The target is the small subunit of a glycerol dehydratase reactivation factor from Fusobacteriaceae, or possibly one domain of it. The binder is a 122-residue nanobody.

Target sequence: MDNRPNITLFCSDNIDREYINEILWGIEEEEIPYLLKIVPSKEVVKENYVSGTLEIGIGVLENGDALLTTRKYDKEYIQKANIFVEKNKLRDLGSNGARLVKGLPLR

Starting nanobody: QVQLVESGGGLVQAGGSLRLSCAASGLTFSDGASGWFRQAPGKEREFVAAIGPTGRTKYADSVKGRFTISRDNSKNTQYLQMNSLKPEDTAVYYCAANEEGRYNPNGEFDYWGQGTQVTVSS

The predicted pose of the binder on its target:
Amino acid sequence: MDNRPNITLFCSDNIDREYINEILWGIEEEEIPYLLKIVPSKEVVKENYVSGTLEIGIGVLENGDALLTTRKYDKEYIQKANIFVEKNKLRDLGSNGARLVKGLPLR
Amino acid sequence: QVQLVESGGGLVQAGGSLRLSCAASGLTFSDGASGWFRQAPGKEREFVAAIGPTGRTKYADSVKGRFTISRDNSKNTQYLQMNSLKPEDTAVYYCAANEEGRYNPNGEFDYWGQGTQVTVSS
């Protein structure tokens, strides 16, 4: 069985895990594998969370912006939500990451 | 080094209950996905229950409503409460967990325990 994650999340190490749980919950509801890495803020760059064979990723920046993107998307993100002031959008951002993996319409 | 140690197995009559425990060292349950699998003689190992990093649970259809997975983060231990046990629940039960930060709902876990025998007599 392939144990590779379908979504990689890099989260800046100044962010408490509880602030991104809604994002993770959205992915888990879609039953898609992910790998979360807590890293120094300067390492939360698109080249890291959508590198190699990692097609879909989420970066949570030092300022709380959660950016959903794909490796081949030519702009910085497809969808953005700030974890502090846009909490009601976080579940959908996570589920949309999973829906990109599945090839389903975004919410 | 990651170790998962199951306990709580044994012999029980049909209709009875058991609670399995799995204590972890070298890994933290609250940061990753973990679960329970079982294997009866001559059969393939099968999924029983899992709990994800956010606390969401999943169950095999054969155990829904009878089994409950939970964890106690203060003790770094996960549990499987098994009620209304049937002879077909007889199996070796395995604790499984992913590396911290990894969620995989499809039974592809990084680490496994040695197993604990559950025998349900009629």
């Amino acid at each position: 069985m392939d144990n590779r994650p379908n979504i990689t999340l890099f989260c800046s190490d100044n962010i408490d895990r509880e602030y991104i749980n809604e994002i993770l919950w959205g992915i888990e509801e879609e039953e898609i594998p992910y790998l979360l890495k807590i890293v120094p803020s300067k390492e939360v760059v698109k080249e890291n969370y959508v590198s190699g064979t990692l097609e879909i990723g989420i970066g949570v920046l030092e300022n709380g912006d959660a950016l959903l993107t794909t490796r081949k998307y030519d702009k910085e993100y497809i969808q953005k939500a700030n974890i502090f002031v846009e909490k009601n959008k976080l579940r959908d951002l996570g589920s949309n990451g999973a829906r990109l993996v599945k090839g389903l319409p975004l919410r | 080094q990651v170790q998962l140690v199951e306990s709580g197995g044994g012999l029980v009559q049909a209709g009875g209950s058991l609670r399995l425990s799995c204590a972890a060292s070298g890994l933290t349950f609250s940061d990753g996905a973990s679960g329970w699998f079982r294997q009866a003689p001559g059969k393939e190992r099968e999924f029983v229950a899992a709990i994800g990093p956010t606390g969401r649970t999943k169950y095999a259809d054969s155990v829904k409503g009878r089994f409950t997975i939970s964890r106690d983060n203060s003790k770094n231990t996960q549990y499987l409460q098994m009620n209304s046990l049937k002879p077909e629940d007889t199996a070796v039960y395995y604790c499984a967990a992913n590396e911290e930060g990894r969620y995989n709902p499809n039974g592809e876990f990084d680490y496994w325990g040695q197993g604990t025998q559950v025998t349900v007599s009629s």

The site spans a helical face (R17, N21, L24, W25, E28, E29), a strand (Y34, L35, L36) and loop residues (N3, E31, I32, P33). Numbering runs sequentially along each chain, without an antibody scheme. All structures and effects here are computed predictions, and none has been confirmed by experiment.

At the start, the nanobody's CDR1 reaches target R17, CDR2 covers the helix and E31, and CDR3 lies along the strand. Each variant is built on and compared with the best design so far, called the template.

## Positions 103 and 110

Y103→F + D110→M is predicted to impair binding severely. In CDR3, Y103 rests against target E28, I32 and Y34, while D110 hydrogen-bonds to target N3. The changes remove a hydroxyl and a carboxylate, and no reliable pose emerges. Either loss could be responsible.

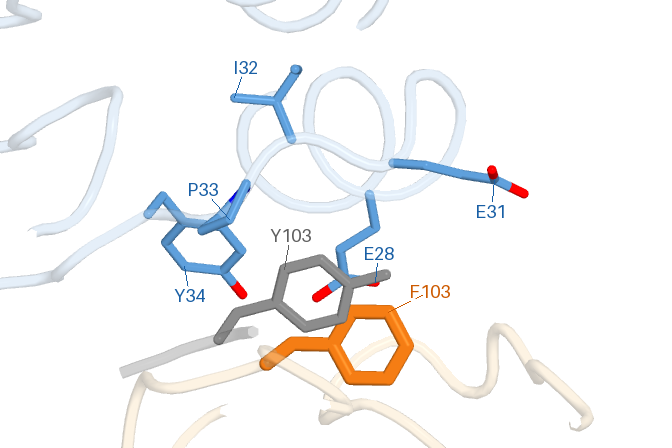
Y103→F near target E28, I32 and Y34, with the old side chain gray, the new one orange and target residues blue. The close-ups each come from a single predicted structure, whose polar contacts are dashed; the description keeps to bonds found in a majority of the models.

## Positions 100 and 108

E100→Q + E108→K leaves predicted binding essentially unchanged. In CDR3, residue 100 only grazes target L35 in either form. E108 lies against target M1 and D2, and lysine forms a salt bridge with D2 instead. The charges match better, but the pair brings no net gain and is not kept.

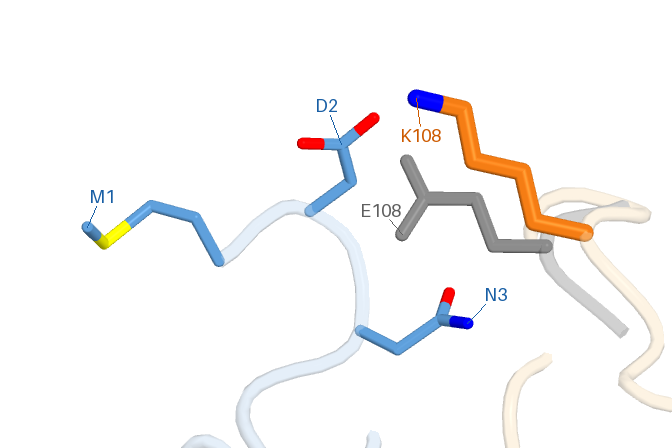
E108→K beside target M1, D2 and N3.

## Position 100

E100→L is predicted to impair binding sharply, with no dependable placement of the nanobody. The glutamate's faint contact with target L35 does not explain this. Since glutamine was tolerated in the previous pair, the loop may need a polar residue here.

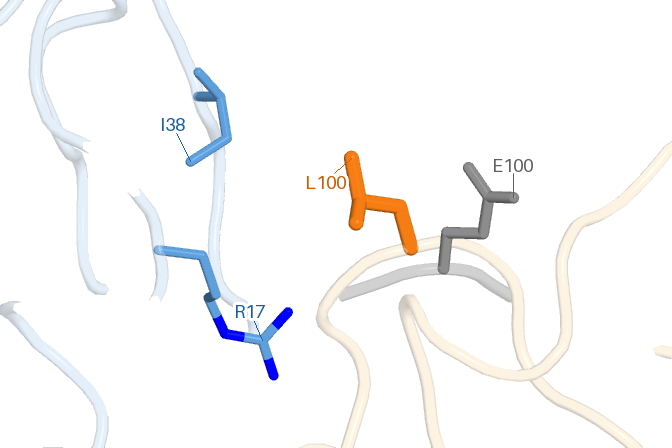
E100→L with target R17 and I38.

## Positions 56 and 102

For R56→K + R102→G, the prediction is much weaker binding. R56 in CDR2 leans on target E29, and R102 in CDR3 hydrogen-bonds to the backbone of target N3. Lysine keeps the charge, whereas glycine removes a side chain and may loosen the loop. The pose becomes uncertain, and the two effects cannot be separated.

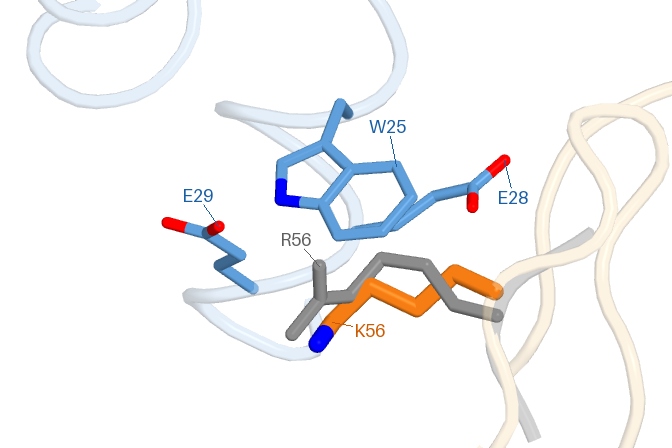
R56→K near target W25, E28 and E29.

## Positions 102 and 105

R102→K + P105→S is also expected to impair binding greatly, leaving no trustworthy complex. Lysine may not reproduce arginine's bond to target N3. Serine gives up the rigid proline ring that sits against target E31 and P33 and may help shape CDR3.

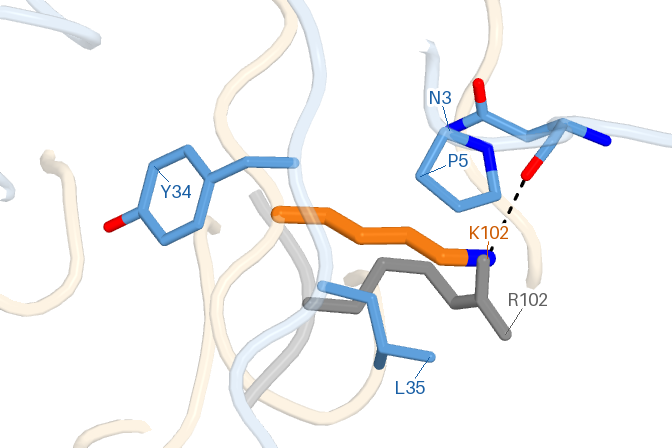
R102→K among target N3, P5, Y34 and L35.

## Positions 56 and 103

Predicted binding falls steeply with R56→F + Y103→T. Phenylalanine puts a nonpolar ring beside acidic target E29, and threonine is probably too short to cover target E28, I32 and Y34 as tyrosine does. Without a settled pose, both explanations remain tentative.

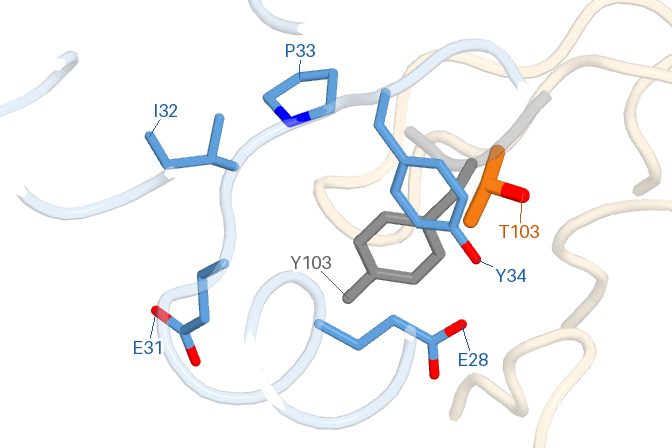
Y103→T near target E28, I32 and Y34.

## Positions 53 and 102

P53→Y + R102→E is predicted to impair binding heavily, and the docking is unresolved. P53 in CDR2 only brushes target R17, E28 and Y34, but tyrosine may be too large for that space. Glutamate at 102 cannot donate arginine's hydrogen bond to the target's N3 backbone.

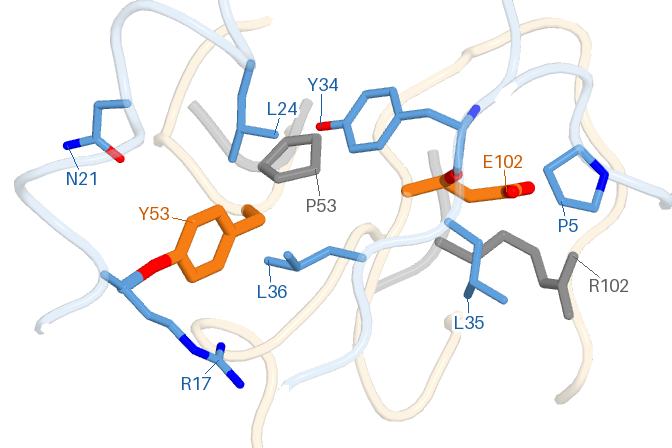
P53→Y + R102→E with target residues including R17, L24, Y34 and L35.

## Position 56

R56→H is predicted to improve binding. Where arginine touched only target E29, histidine nestles against W25, E28 and E29. Its compact, polar ring plausibly suits a patch that is both aromatic and acidic. Although the nanobody's P105 loses its packing on target E31 and P33, this variant becomes the template.

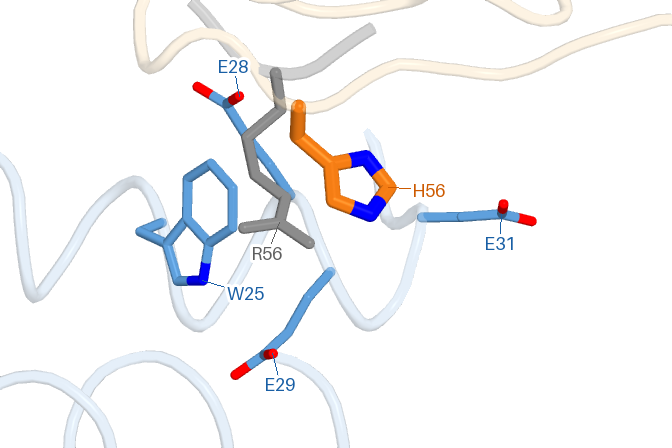
R56→H beside target W25, E28, E29 and E31.

## Position 54

T54→S brings a large predicted improvement in binding. Serine keeps this CDR2 position's backbone and side-chain hydrogen bonds to target E28 and its packing on L24 and W25, shedding only the packing on E28. Elsewhere, the nanobody's S30 gains a backbone hydrogen bond to target R17, and P53 meets target Y34. Removing one methyl group may let the loops settle closer. S54 joins H56 in the template.

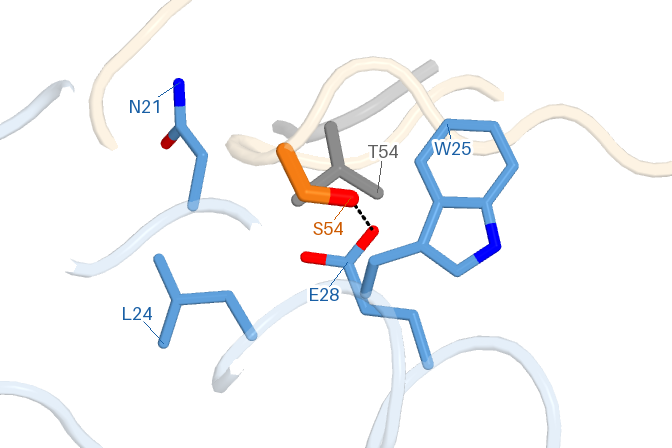
T54→S against target N21, L24, W25 and E28.

## Position 103

Y103→H is predicted to impair binding markedly. In this template, tyrosine also hydrogen-bonds to the backbone of target E28, presumably through its hydroxyl. Histidine keeps the backbone pairing with target Y34 but loses that bond and the I32 contact, suggesting insufficient reach. The nanobody's H56 also slips off target E28 and E29, and new contacts from H56 and P105 do not compensate.

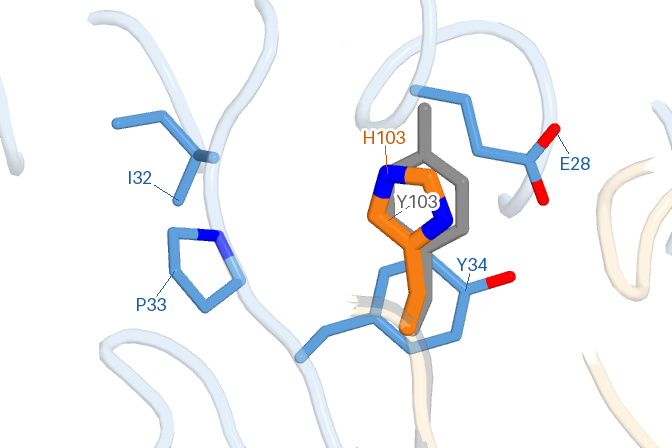
Y103→H with target E28, I32, P33 and Y34.

## Position 103 again

Y103→W is predicted to impair binding, though less than histidine does. Tryptophan likewise loses the bond to target E28 and the packing on I32, while the nanobody's N104 gains a hydrogen bond to target N3. Ring size alone seems unable to replace tyrosine's shape and hydroxyl.

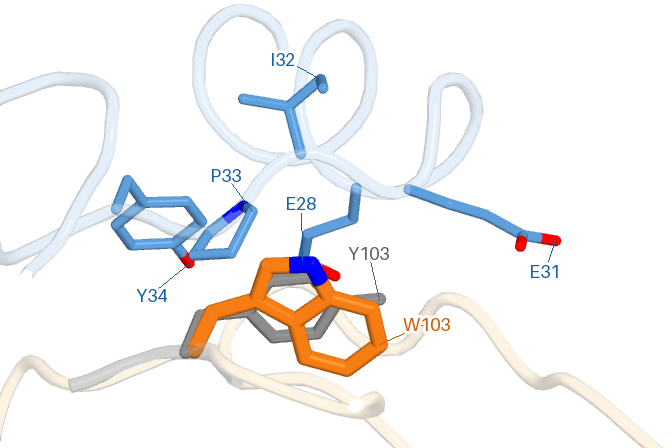
Y103→W near target E28, I32 and Y34.

## Positions 54 and 56

With S54→L + H56→R, modelled binding is far weaker. Leucine touches target N21, L24, W25 and E28 but loses both hydrogen bonds to E28, and arginine retains only W25. The nanobody's S30 and P53 also lose their bonds to target R17. Bulk may be pushing CDR2 out of place, though both changes could contribute.

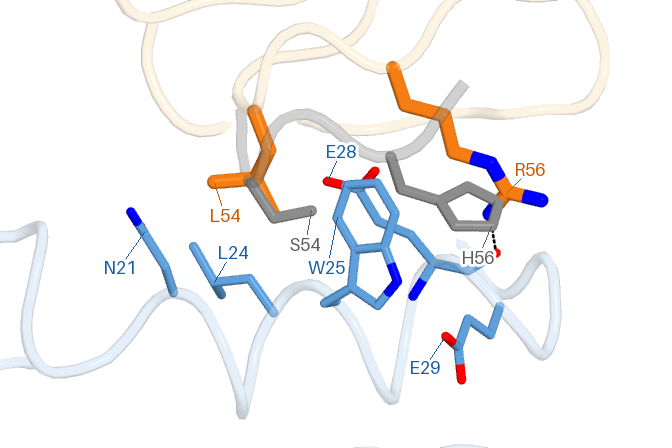
S54→L + H56→R along target N21, L24, W25, E28 and E29.

## Positions 56 and 58

H56→R + K58→E is predicted to impair binding badly, and no convincing pose remains. Besides giving up the histidine ring, the variant replaces K58's salt bridge to target E31 with two facing negative charges, which probably repel.

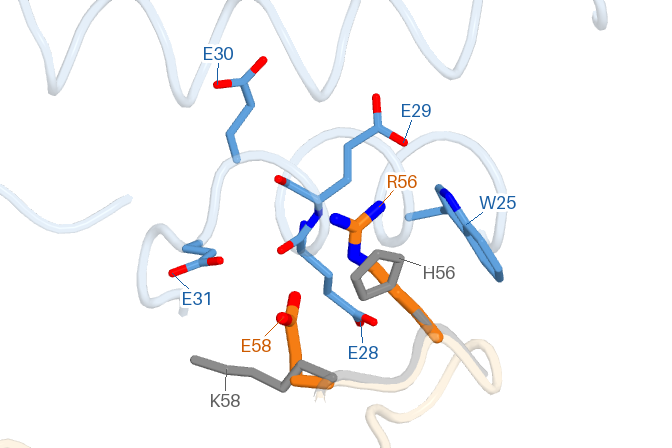
H56→R + K58→E laid onto the earlier design's pose, near target W25, E28, E29 and E31.

## Positions 53 and 105

P53→I + P105→I is predicted to improve binding. I53 keeps the packing on target Y34, adds L24, and trades a backbone hydrogen bond to R17 for one to E28. Unlike proline, isoleucine has a backbone NH to donate, and its side chain suits those hydrophobic neighbours. S54 also gains a backbone bond to target N21.

P105 had no stable contact, and I105 only skims target E31. The contacts point toward position 53, but neither change is tested alone. Both enter the template.

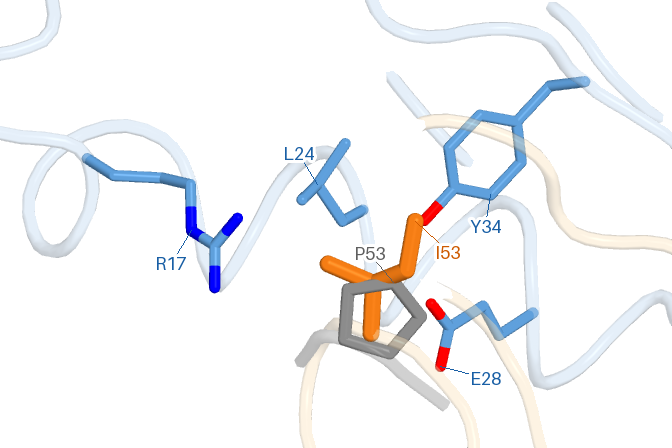
P53→I among target R17, L24, E28 and Y34.

## Positions 58 and 103

A large predicted loss of binding follows K58→H + Y103→S. H58 hydrogen-bonds to target E28, but the salt bridge to E31 is gone. S103 holds on to target Y34, adding a hydrogen bond, yet loses E28, E31 and I32. The new bonds appear to be poor substitutes for a charge pair and a broad ring.

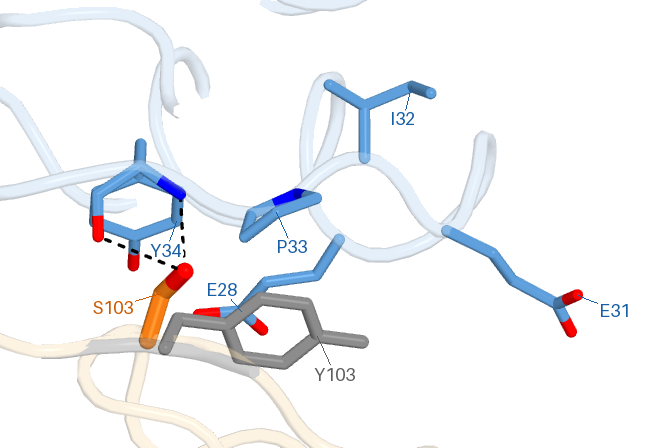
Y103→S beside target E28, E31, I32 and Y34.

## Positions 30 and 52

S30→K + G52→N is expected to impair binding substantially, with no credible pose. S30 in CDR1 bonds to target R17 through its backbone, so lysine would bring like charges close. G52 in CDR2 just grazes target E28 and may leave no room for a side chain. Either change could be the cause.

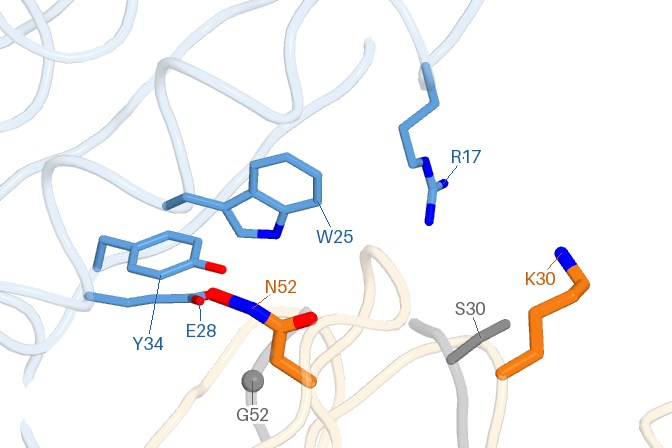
S30→K + G52→N with target R17, W25, E28 and Y34.

## What the target wants

The best design carries P53→I + T54→S + R56→H + P105→I. It is predicted to bind far better than the start, with a confidently modelled interface.

Final nanobody: QVQLVESGGGLVQAGGSLRLSCAASGLTFSDGASGWFRQAPGKEREFVAAIGISGHTKYADSVKGRFTISRDNSKNTQYLQMNSLKPEDTAVYYCAANEEGRYNINGEFDYWGQGTQVTVSS

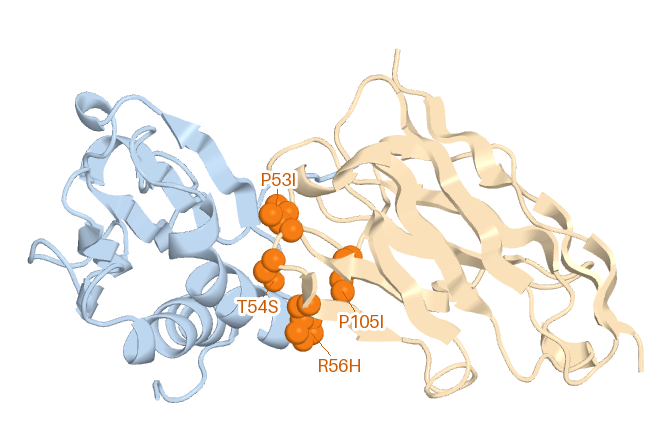
The final complex, with the target pale blue, the nanobody pale orange and side chains that differ from the start as orange spheres.

Against the target's helix, the predictions favor a closely fitted CDR2: a small hydroxyl side chain at 54 bonding to E28, and histidine at 56 against W25, E28 and E29. Isoleucine at 53 suits target L24 and Y34, although its support comes from a paired change. On either side, the nanobody's K58 supplies a positive charge for target E31, and its D31 a negative charge for target R17.

Along the strand, the nanobody's G101 and Y103 pair backbone to backbone with target L36 and Y34. Tyrosine is the favored residue at 103, where it also reaches target E28, E31 and I32.

The predictions argue against other rings at 103, leucine at 100 and a return to arginine at 56. Paired changes also suggest avoiding bulk at 52 and 54, lysine at 30, and the loss of K58 or R102.